# Side-chain replacements in a nanobody directed at PadR

The target was PadR, a PadR family transcriptional regulator from Bacteroidota.

Target sequence: MKNEFLKNWETQLKKGLLPYFVLRALEGQERYGYELIQHLKDDFNTEVTESTMYPLLTRLQKEELLVSKWIEQPTGIPRKYYYISDHGRANLAEMKKSIDENLTK

Starting nanobody, numbered sequentially rather than by an antibody scheme: QVQLQESGGGLVQAGGSLRLSCAASGSIADVELITWYRQAPGKQREWVATMMDDGGIKYASSVEGRFTLSRDNAKNTVYLQMNSLKPEDTAVYYCNLLKAMKHYWGQGTQVTVSS

In silico complex, binder last:
């Protein structure tokens, strides 16, 4: 069981890693916003609200690390899916290298 | 936090027109989806029209060609122009905005189309 100091420290660490977690979540498949939130919780043990996720996705899209498309649904209301771009894949590779060089050794 | 207020409903004869407004308490420039729904008594809520942030607009087949969805960002207001109204269009109409991945709802405005 982690004490309050470690819980707060992990929270700050995960906030800095959010762009990395998002790109990792999109590496293998496209996802819509709710799936991204759920995936970060399930696979990276990181709880993120919509108020945090939306500005992050907007910034990553402006930096061309991901793109979005409205995909038709049987209900008639489209859903916005996010896709990692080629530029995003290149940046993700550099992030992995940076993490390996600075954090795991 | 966005508050929405629909207006423009009322009683109109078949073949008539109404323009619904949905006024937002804040900016709508960054809204991802603008959607109108309607609910007739005893029925499930029904999708009417959606505008996406890429400029695309989609309509339910029952209203296509008769209804027009538009927005005025300077006034933070969304509009639904309803022409050639039919008694089947009678319902409470609801505005919904998806902003920052959250949905915001208005209270609804009654539209009644008499034969």
């Amino acid at each position: 069981m982690k004490n309050e100091f470690l819980k707060n420290w992990e929270t700050q660490l995960k906030k800095g890693l959010l762009p990395y977690f998002v790109l990792r979540a999109l590496e293998g498949q496209e996802r819509y916003g709710y799936e991204l939130i759920q995936h970060l919780k399930d696979d990276f043990n990181t709880e993120v609200t919509e108020s945090t996720m939306y500005p992050l996705l907007t910034r990553l899209q402006k930096e061309e690390l991901l793109v979005s498309k409205w995909i038709e649904q049987p209900t008639g209301i489209p859903r916005k899916y996010y896709y990692i771009s080629d530029h995003g894949r290149a940046n993700l590779a550099e992030m992995k290298k940076s993490i390996d060089e600075n954090l795991t050794k | 936090q966005v508050q929405l207020q629909e207006s423009g409903g009322g009683l109109v004869q078949a073949g008539g027109s109404l323009r619904l407004s949905c006024a937002a308490s804040g900016s709508i420039a960054d809204v991802e989806l603008i959607t109108w729904y309607r609910q007739a008594p005893g029925k499930q809520r029904e999708w009417v029209a959606t505008m996406m942030d890429d400029g695309g607009i989609k309509y339910a087949s029952s209203v296509e060609g008769r209804f027009t969805l538009s927005r005025d960002n300077a006034k933070n207001t969304v509009y639904l122009q309803m022409n050639s109204l039919k008694p089947e269009d009678t319902a409470v109409y609801y505005c919904n905005l998806l902003k920052a991945m959250k949905h915001y709802w208005g209270q609804g405005t009654q539209v009644t189309v008499s034969s």

Every statement about binding derives from a prediction of the interface, so structures and outcomes alike were computed, not measured.

Round 1. The replacement M101L altered the nanobody's CDR3, where Met101 lay against the target's Gly33, Ile37, Glu50, Met53 and Tyr54. Relative to the starting design, the variant was predicted to bind more tightly, and it became the template, the design on which further replacements were made. Leu101 kept all those partners except Ile37. Being less flexible than methionine, leucine may have covered this helical surface at a lower cost in conformational freedom.

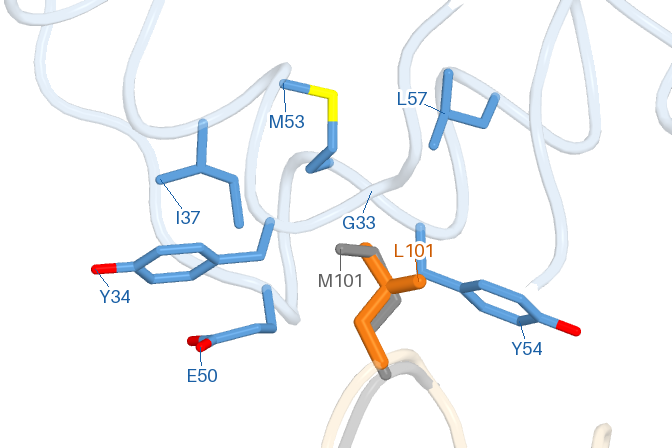
M101L near Gly33, Glu50, Met53 and Tyr54, with the old side chain gray, the new one orange and target residues blue. These views use one predicted model apiece and draw its polar contacts as dashes; the text counts only contacts that most of the models share.

Round 2. L101S put serine in place of the leucine that covered the target's Gly33, Glu50, Met53 and Tyr54. The variant was expected to bind far more weakly than the template. No reliable complex emerged, probably because a small hydroxyl-bearing side chain could not supply the nonpolar bulk this patch required.

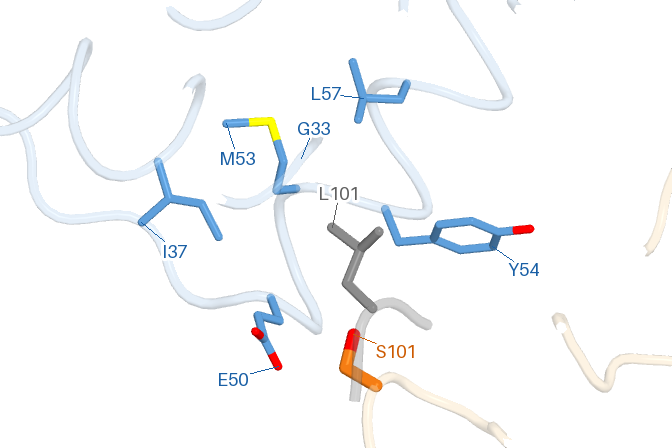
L101S among target residues Gly33, Glu50, Met53 and Tyr54.

Round 3. T35S removed a methyl group from Thr35 in CDR1, which only grazed the target's Ile77. The variant was predicted to bind less avidly than the template. Ser35 had no persistent contact with the target, suggesting that the methyl group either helped to enclose Ile77 or supported neighboring nanobody side chains.

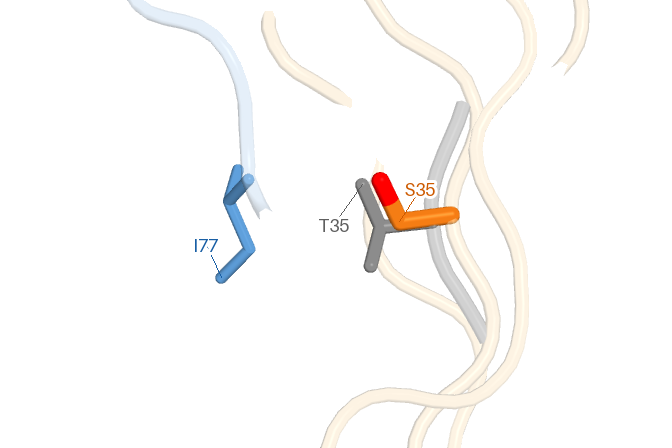
T35S beside the target's Ile77.

Round 4. L33I/D53M changed Leu33 in CDR1 and Asp53 in CDR2, both of which touched the target's Trp70. Asp53 also formed a hydrogen bond with that tryptophan and a salt bridge with the target's Lys80. The pair gave a much worse predicted binder, which could not be placed with confidence. Methionine could not reproduce the carboxylate's polar interactions, and isoleucine branches closer to the backbone than leucine, but their effects could not be separated.

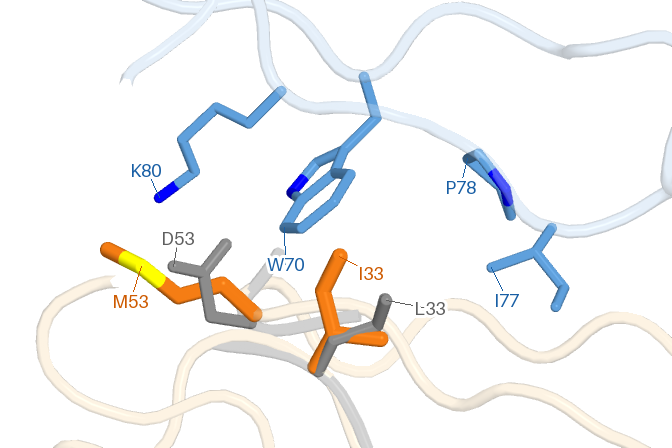
L33I/D53M laid onto the earlier design's pose, with target residues Trp70, Ile77, Pro78 and Lys80.

Round 5. D53L changed only the aspartate that engaged the target's Trp70 and Lys80. The computed binding outlook was strongly negative, and the variant had no dependable binding geometry. Leucine resembles aspartate in shape but neither carries charge nor accepts side-chain hydrogen bonds, which pointed to polar chemistry as the need at these target strands.

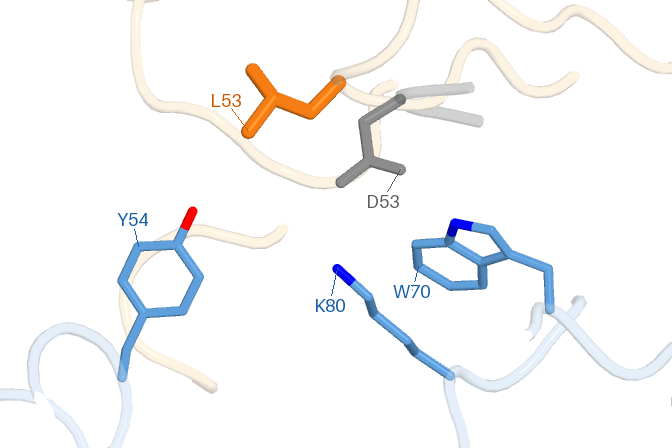
D53L with the target's Tyr54, Trp70 and Lys80.

Round 6. D54R reversed the charge of Asp54 in CDR2, which rested against the target's Trp70. Modelling indicated severely impaired binding and yielded no trustworthy arrangement of the chains. Arginine may have been too long for the site, or its positive charge unwelcome in the region of the target's Lys80.

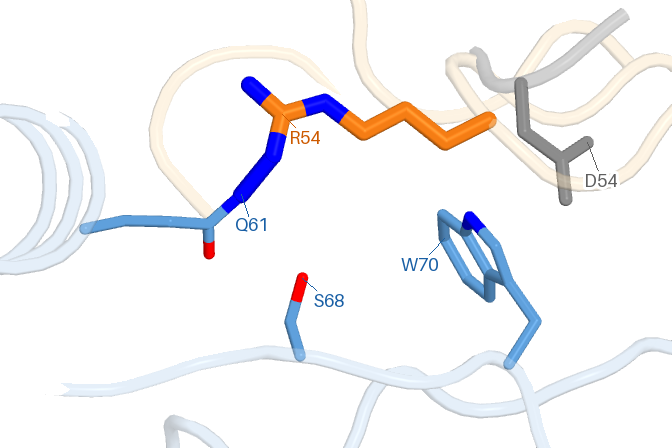
D54R near target residues Gln61, Ser68 and Trp70.

Round 7. T35F introduced an aromatic ring where the nanobody's Thr35 lightly brushed the target's Ile77. Against the template, predicted binding was far weaker, with no convincing docked structure. The ring probably crowded the target loop or adjacent nanobody residues. Together with the serine result, this suggested a space suited to something of threonine's size.

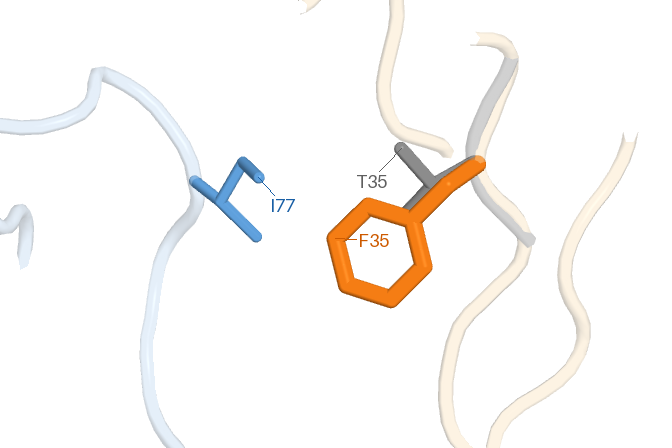
T35F superimposed on the earlier design's pose, beside the target's Ile77.

Round 8. M52V shortened the CDR2 methionine that lay against both Trp70 and Pro78 of the target. The expectation from modelling was for much weaker binding than with the template. The interface could no longer be defined reliably. Valine is also hydrophobic, but its short, branched side chain presumably could not reach both rings.

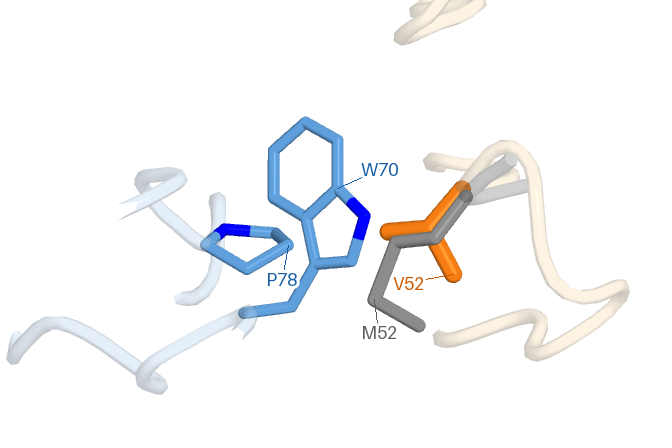
M52V with the target's Trp70 and Pro78.

Round 9. D54G removed the side chain through which the nanobody's Asp54 met the target's Trp70. The variant was expected to bind less avidly than the template. Gly54 made no lasting contact, and the target's Pro78 exchanged the nanobody's Lys58 for Thr50 as a partner. Lost packing and a more flexible backbone may both have unsettled CDR2.

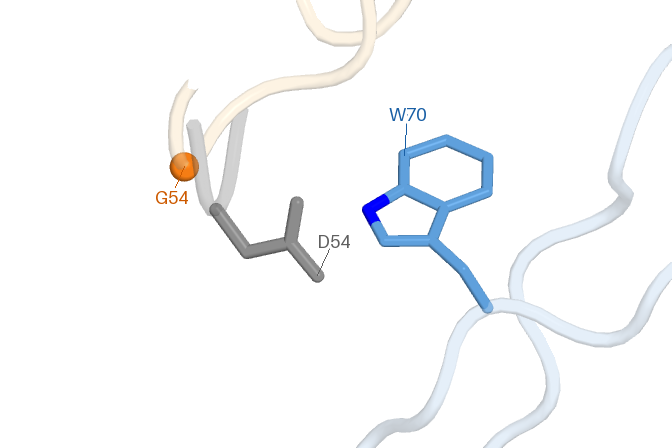
D54G next to the target's Trp70.

Round 10. D54L/K58R altered two CDR2 residues: Asp54, beside the target's Trp70, and Lys58, which touched the target's Pro78 and formed a salt bridge with its Glu72. The result was a far poorer binder in the prediction, with no credible placement. Leucine removed polarity, while arginine kept the charge but changed its shape and reach; either or both could have been responsible.

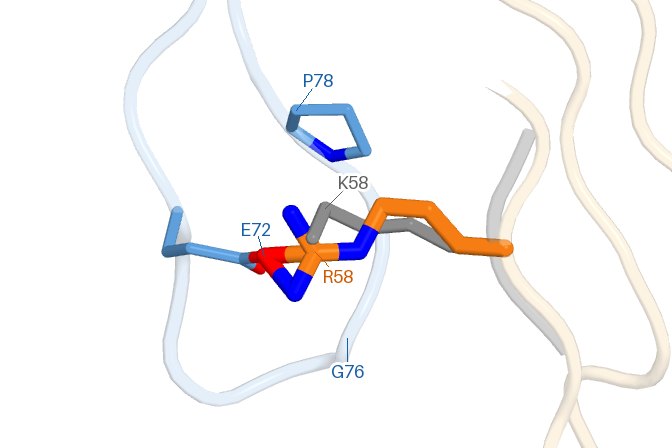
K58R near target residues Glu72, Gly76 and Pro78.

Round 11. A100H enlarged the CDR3 alanine that contacted the target's Tyr54. The predicted outlook for binding was favorable, and the variant became the template. His100 kept the same partner, and its imidazole plausibly offered the tyrosine ring a broader surface than a methyl group had.

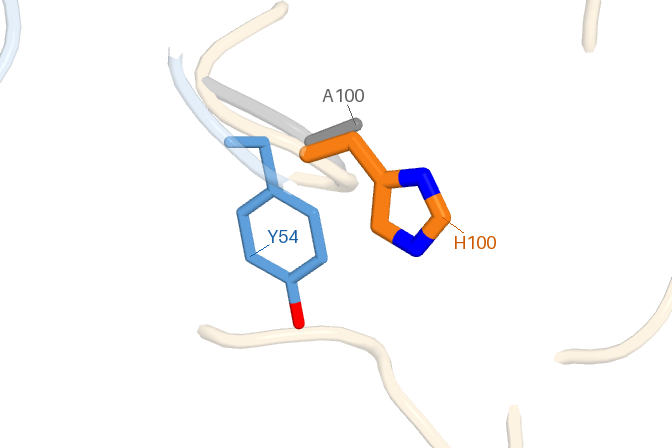
A100H beside the target's Tyr54.

Round 12. K58F replaced the CDR2 lysine, which in this template formed a salt bridge with the target's Glu72, hydrogen-bonded to its Gly76 backbone and touched its Pro78. The model reported greatly impaired binding and did not settle on a reliable complex. Phenylalanine could form neither polar interaction, and any packing against the proline was apparently no substitute.

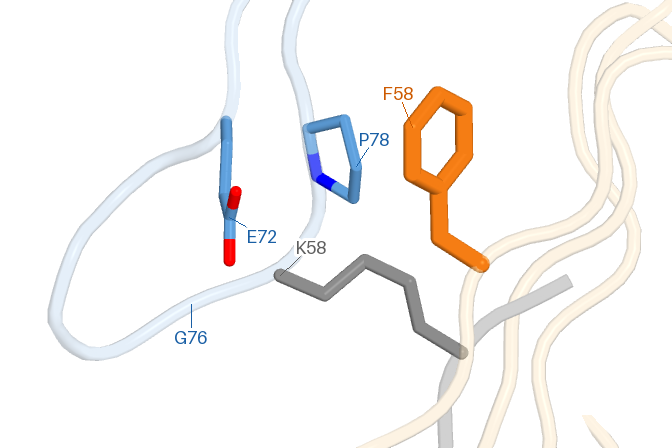
K58F with the target's Glu72, Gly76 and Pro78.

Round 13. T50Y/D54N changed two CDR2 residues: Thr50, which scarcely reached the target's Ile77 and Pro78, and Asp54, which adjoined its Trp70. Compared with the template, the variant was predicted to bind more tightly, and both replacements were carried forward. Tyr50 lay against Ile77 and Pro78 and hydrogen-bonded to the target's Gly76 backbone. Asn54 preserved the Trp70 contact, while the nanobody's Lys58 parted from Pro78. Fuller engagement of the target loop was a plausible explanation, although neither replacement was tested alone.

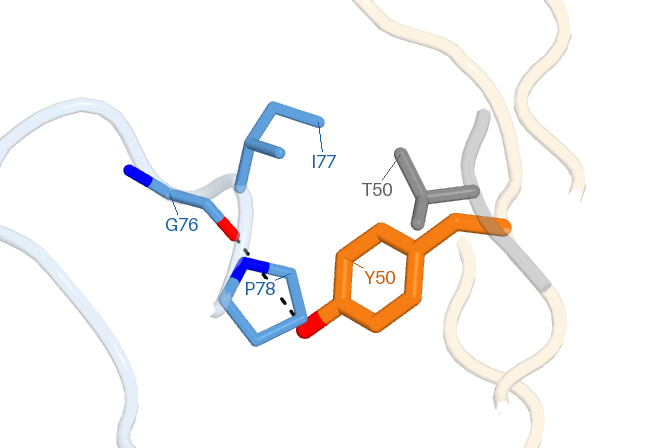
T50Y alongside target residues Gly76, Ile77 and Pro78.

Round 14. L101M restored methionine where the CDR3 leucine met the target's Gly33, Glu50, Met53 and Tyr54. The variant was expected to bind about as well as the template, so leucine stayed. Met101 kept those partners and regained the target's Ile37. Both hydrophobic residues seemed to suit the site, and the contacts did not explain why leucine's earlier advantage had disappeared.

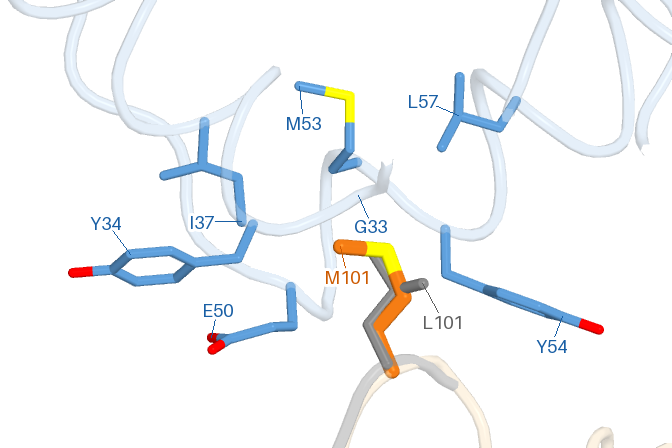
L101M among the target's Gly33, Ile37, Glu50, Met53 and Tyr54.

Round 15. M52F substituted a rigid ring for the CDR2 methionine spanning the target's Trp70 and Pro78. It made a worse predicted binder. Phe52 retained both partners, and the nanobody's Leu33 gained contact with the target's Ile77 and Pro78. However, its Tyr50 lost the hydrogen bond to the target's Gly76, and its Asn54 left Trp70. The ring apparently fitted only by disturbing its neighbors, so methionine's flexibility may have mattered alongside its reach.

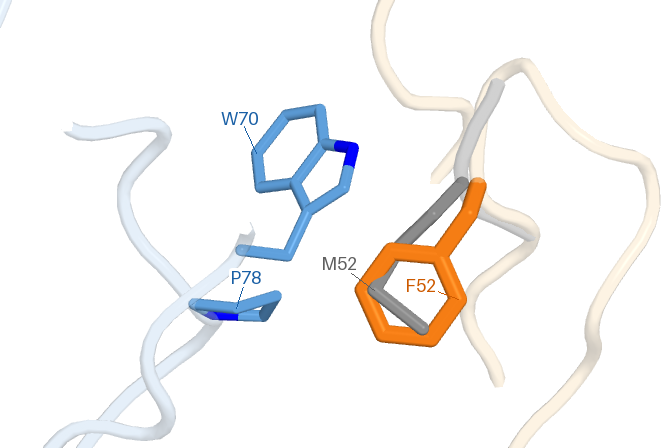
M52F near target residues Trp70 and Pro78.

Round 16. D53Y placed tyrosine where the nanobody's Asp53 bonded to the target's Trp70 and Lys80. The modelled outlook for binding was unfavorable. Tyr53 found no stable partner, and the nanobody's Asn54 and Leu101 lost the target's Trp70 and Gly33, respectively. Its Glu32 took up a salt bridge with Lys80, while its Leu33 and Leu98 met the target's Pro78 and Trp70. These gains seemingly did not compensate for the missing carboxylate.

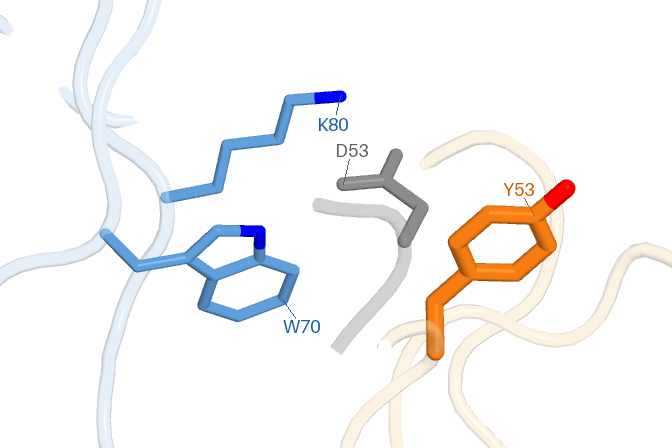
D53Y beside the target's Trp70 and Lys80.

Round 17. L98G removed a CDR3 side chain that made only marginal contact with the target's Trp70. The calculation indicated impaired binding, and the template was retained. Gly98 had no consistent target contact. The nanobody's Glu32 gained a salt bridge with the target's Lys80, but framework Tyr37 lost the target's Ile77. Leu98 may therefore have acted mainly by supporting the binding surface.

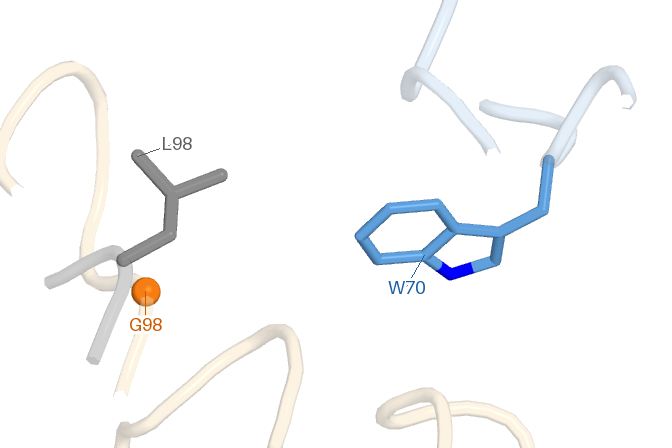
L98G near the target's Trp70.

The best design overall was that of round 13, which carried T50Y/D54N/A100H/M101L. It was predicted to bind far better than the starting nanobody, and its interface was modelled with confidence.

Final sequence: QVQLQESGGGLVQAGGSLRLSCAASGSIADVELITWYRQAPGKQREWVAYMMDNGGIKYASSVEGRFTLSRDNAKNTVYLQMNSLKPEDTAVYYCNLLKHLKHYWGQGTQVTVSS

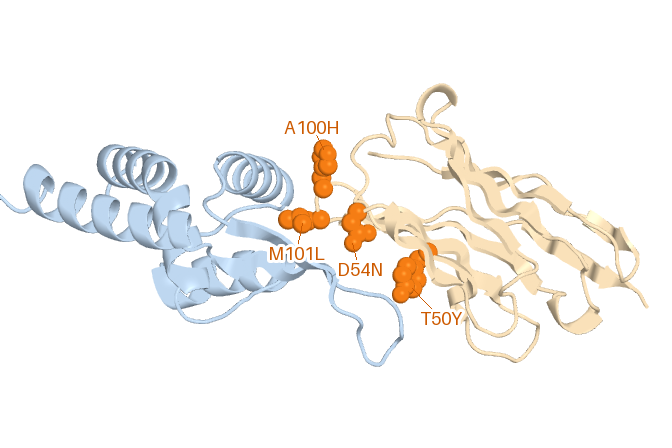
The final complex, with the target pale blue, the nanobody pale orange and side chains that differ from the start as orange spheres.

Taken together, the predictions favored a binder that engaged three regions of PadR. On the target's helices, they favored a sizeable aliphatic residue, leucine or methionine, at nanobody position 101, and histidine over alanine at position 100, facing the target's Tyr54. At the strands bearing Trp70 and Lys80, they favored a nanobody with a carboxylate at 53, a flexible methionine at 52 and a compact polar residue, aspartate or asparagine, at 54. Along the target loop from Glu72 to Pro78, the preferred design offered Lys58 for a salt bridge and Tyr50, introduced together with Asn54, for packing and a backbone hydrogen bond, supported by framework Tyr37 and Trp47.

The predictions disfavored removing the nanobody's charges at 53 or 58, shrinking 101 to serine, placing arginine or glycine at 54, and exchanging Met52 for a shorter or an aromatic residue. They also favored keeping Thr35 and Leu98, whose slight contact with the target did not make them free to change.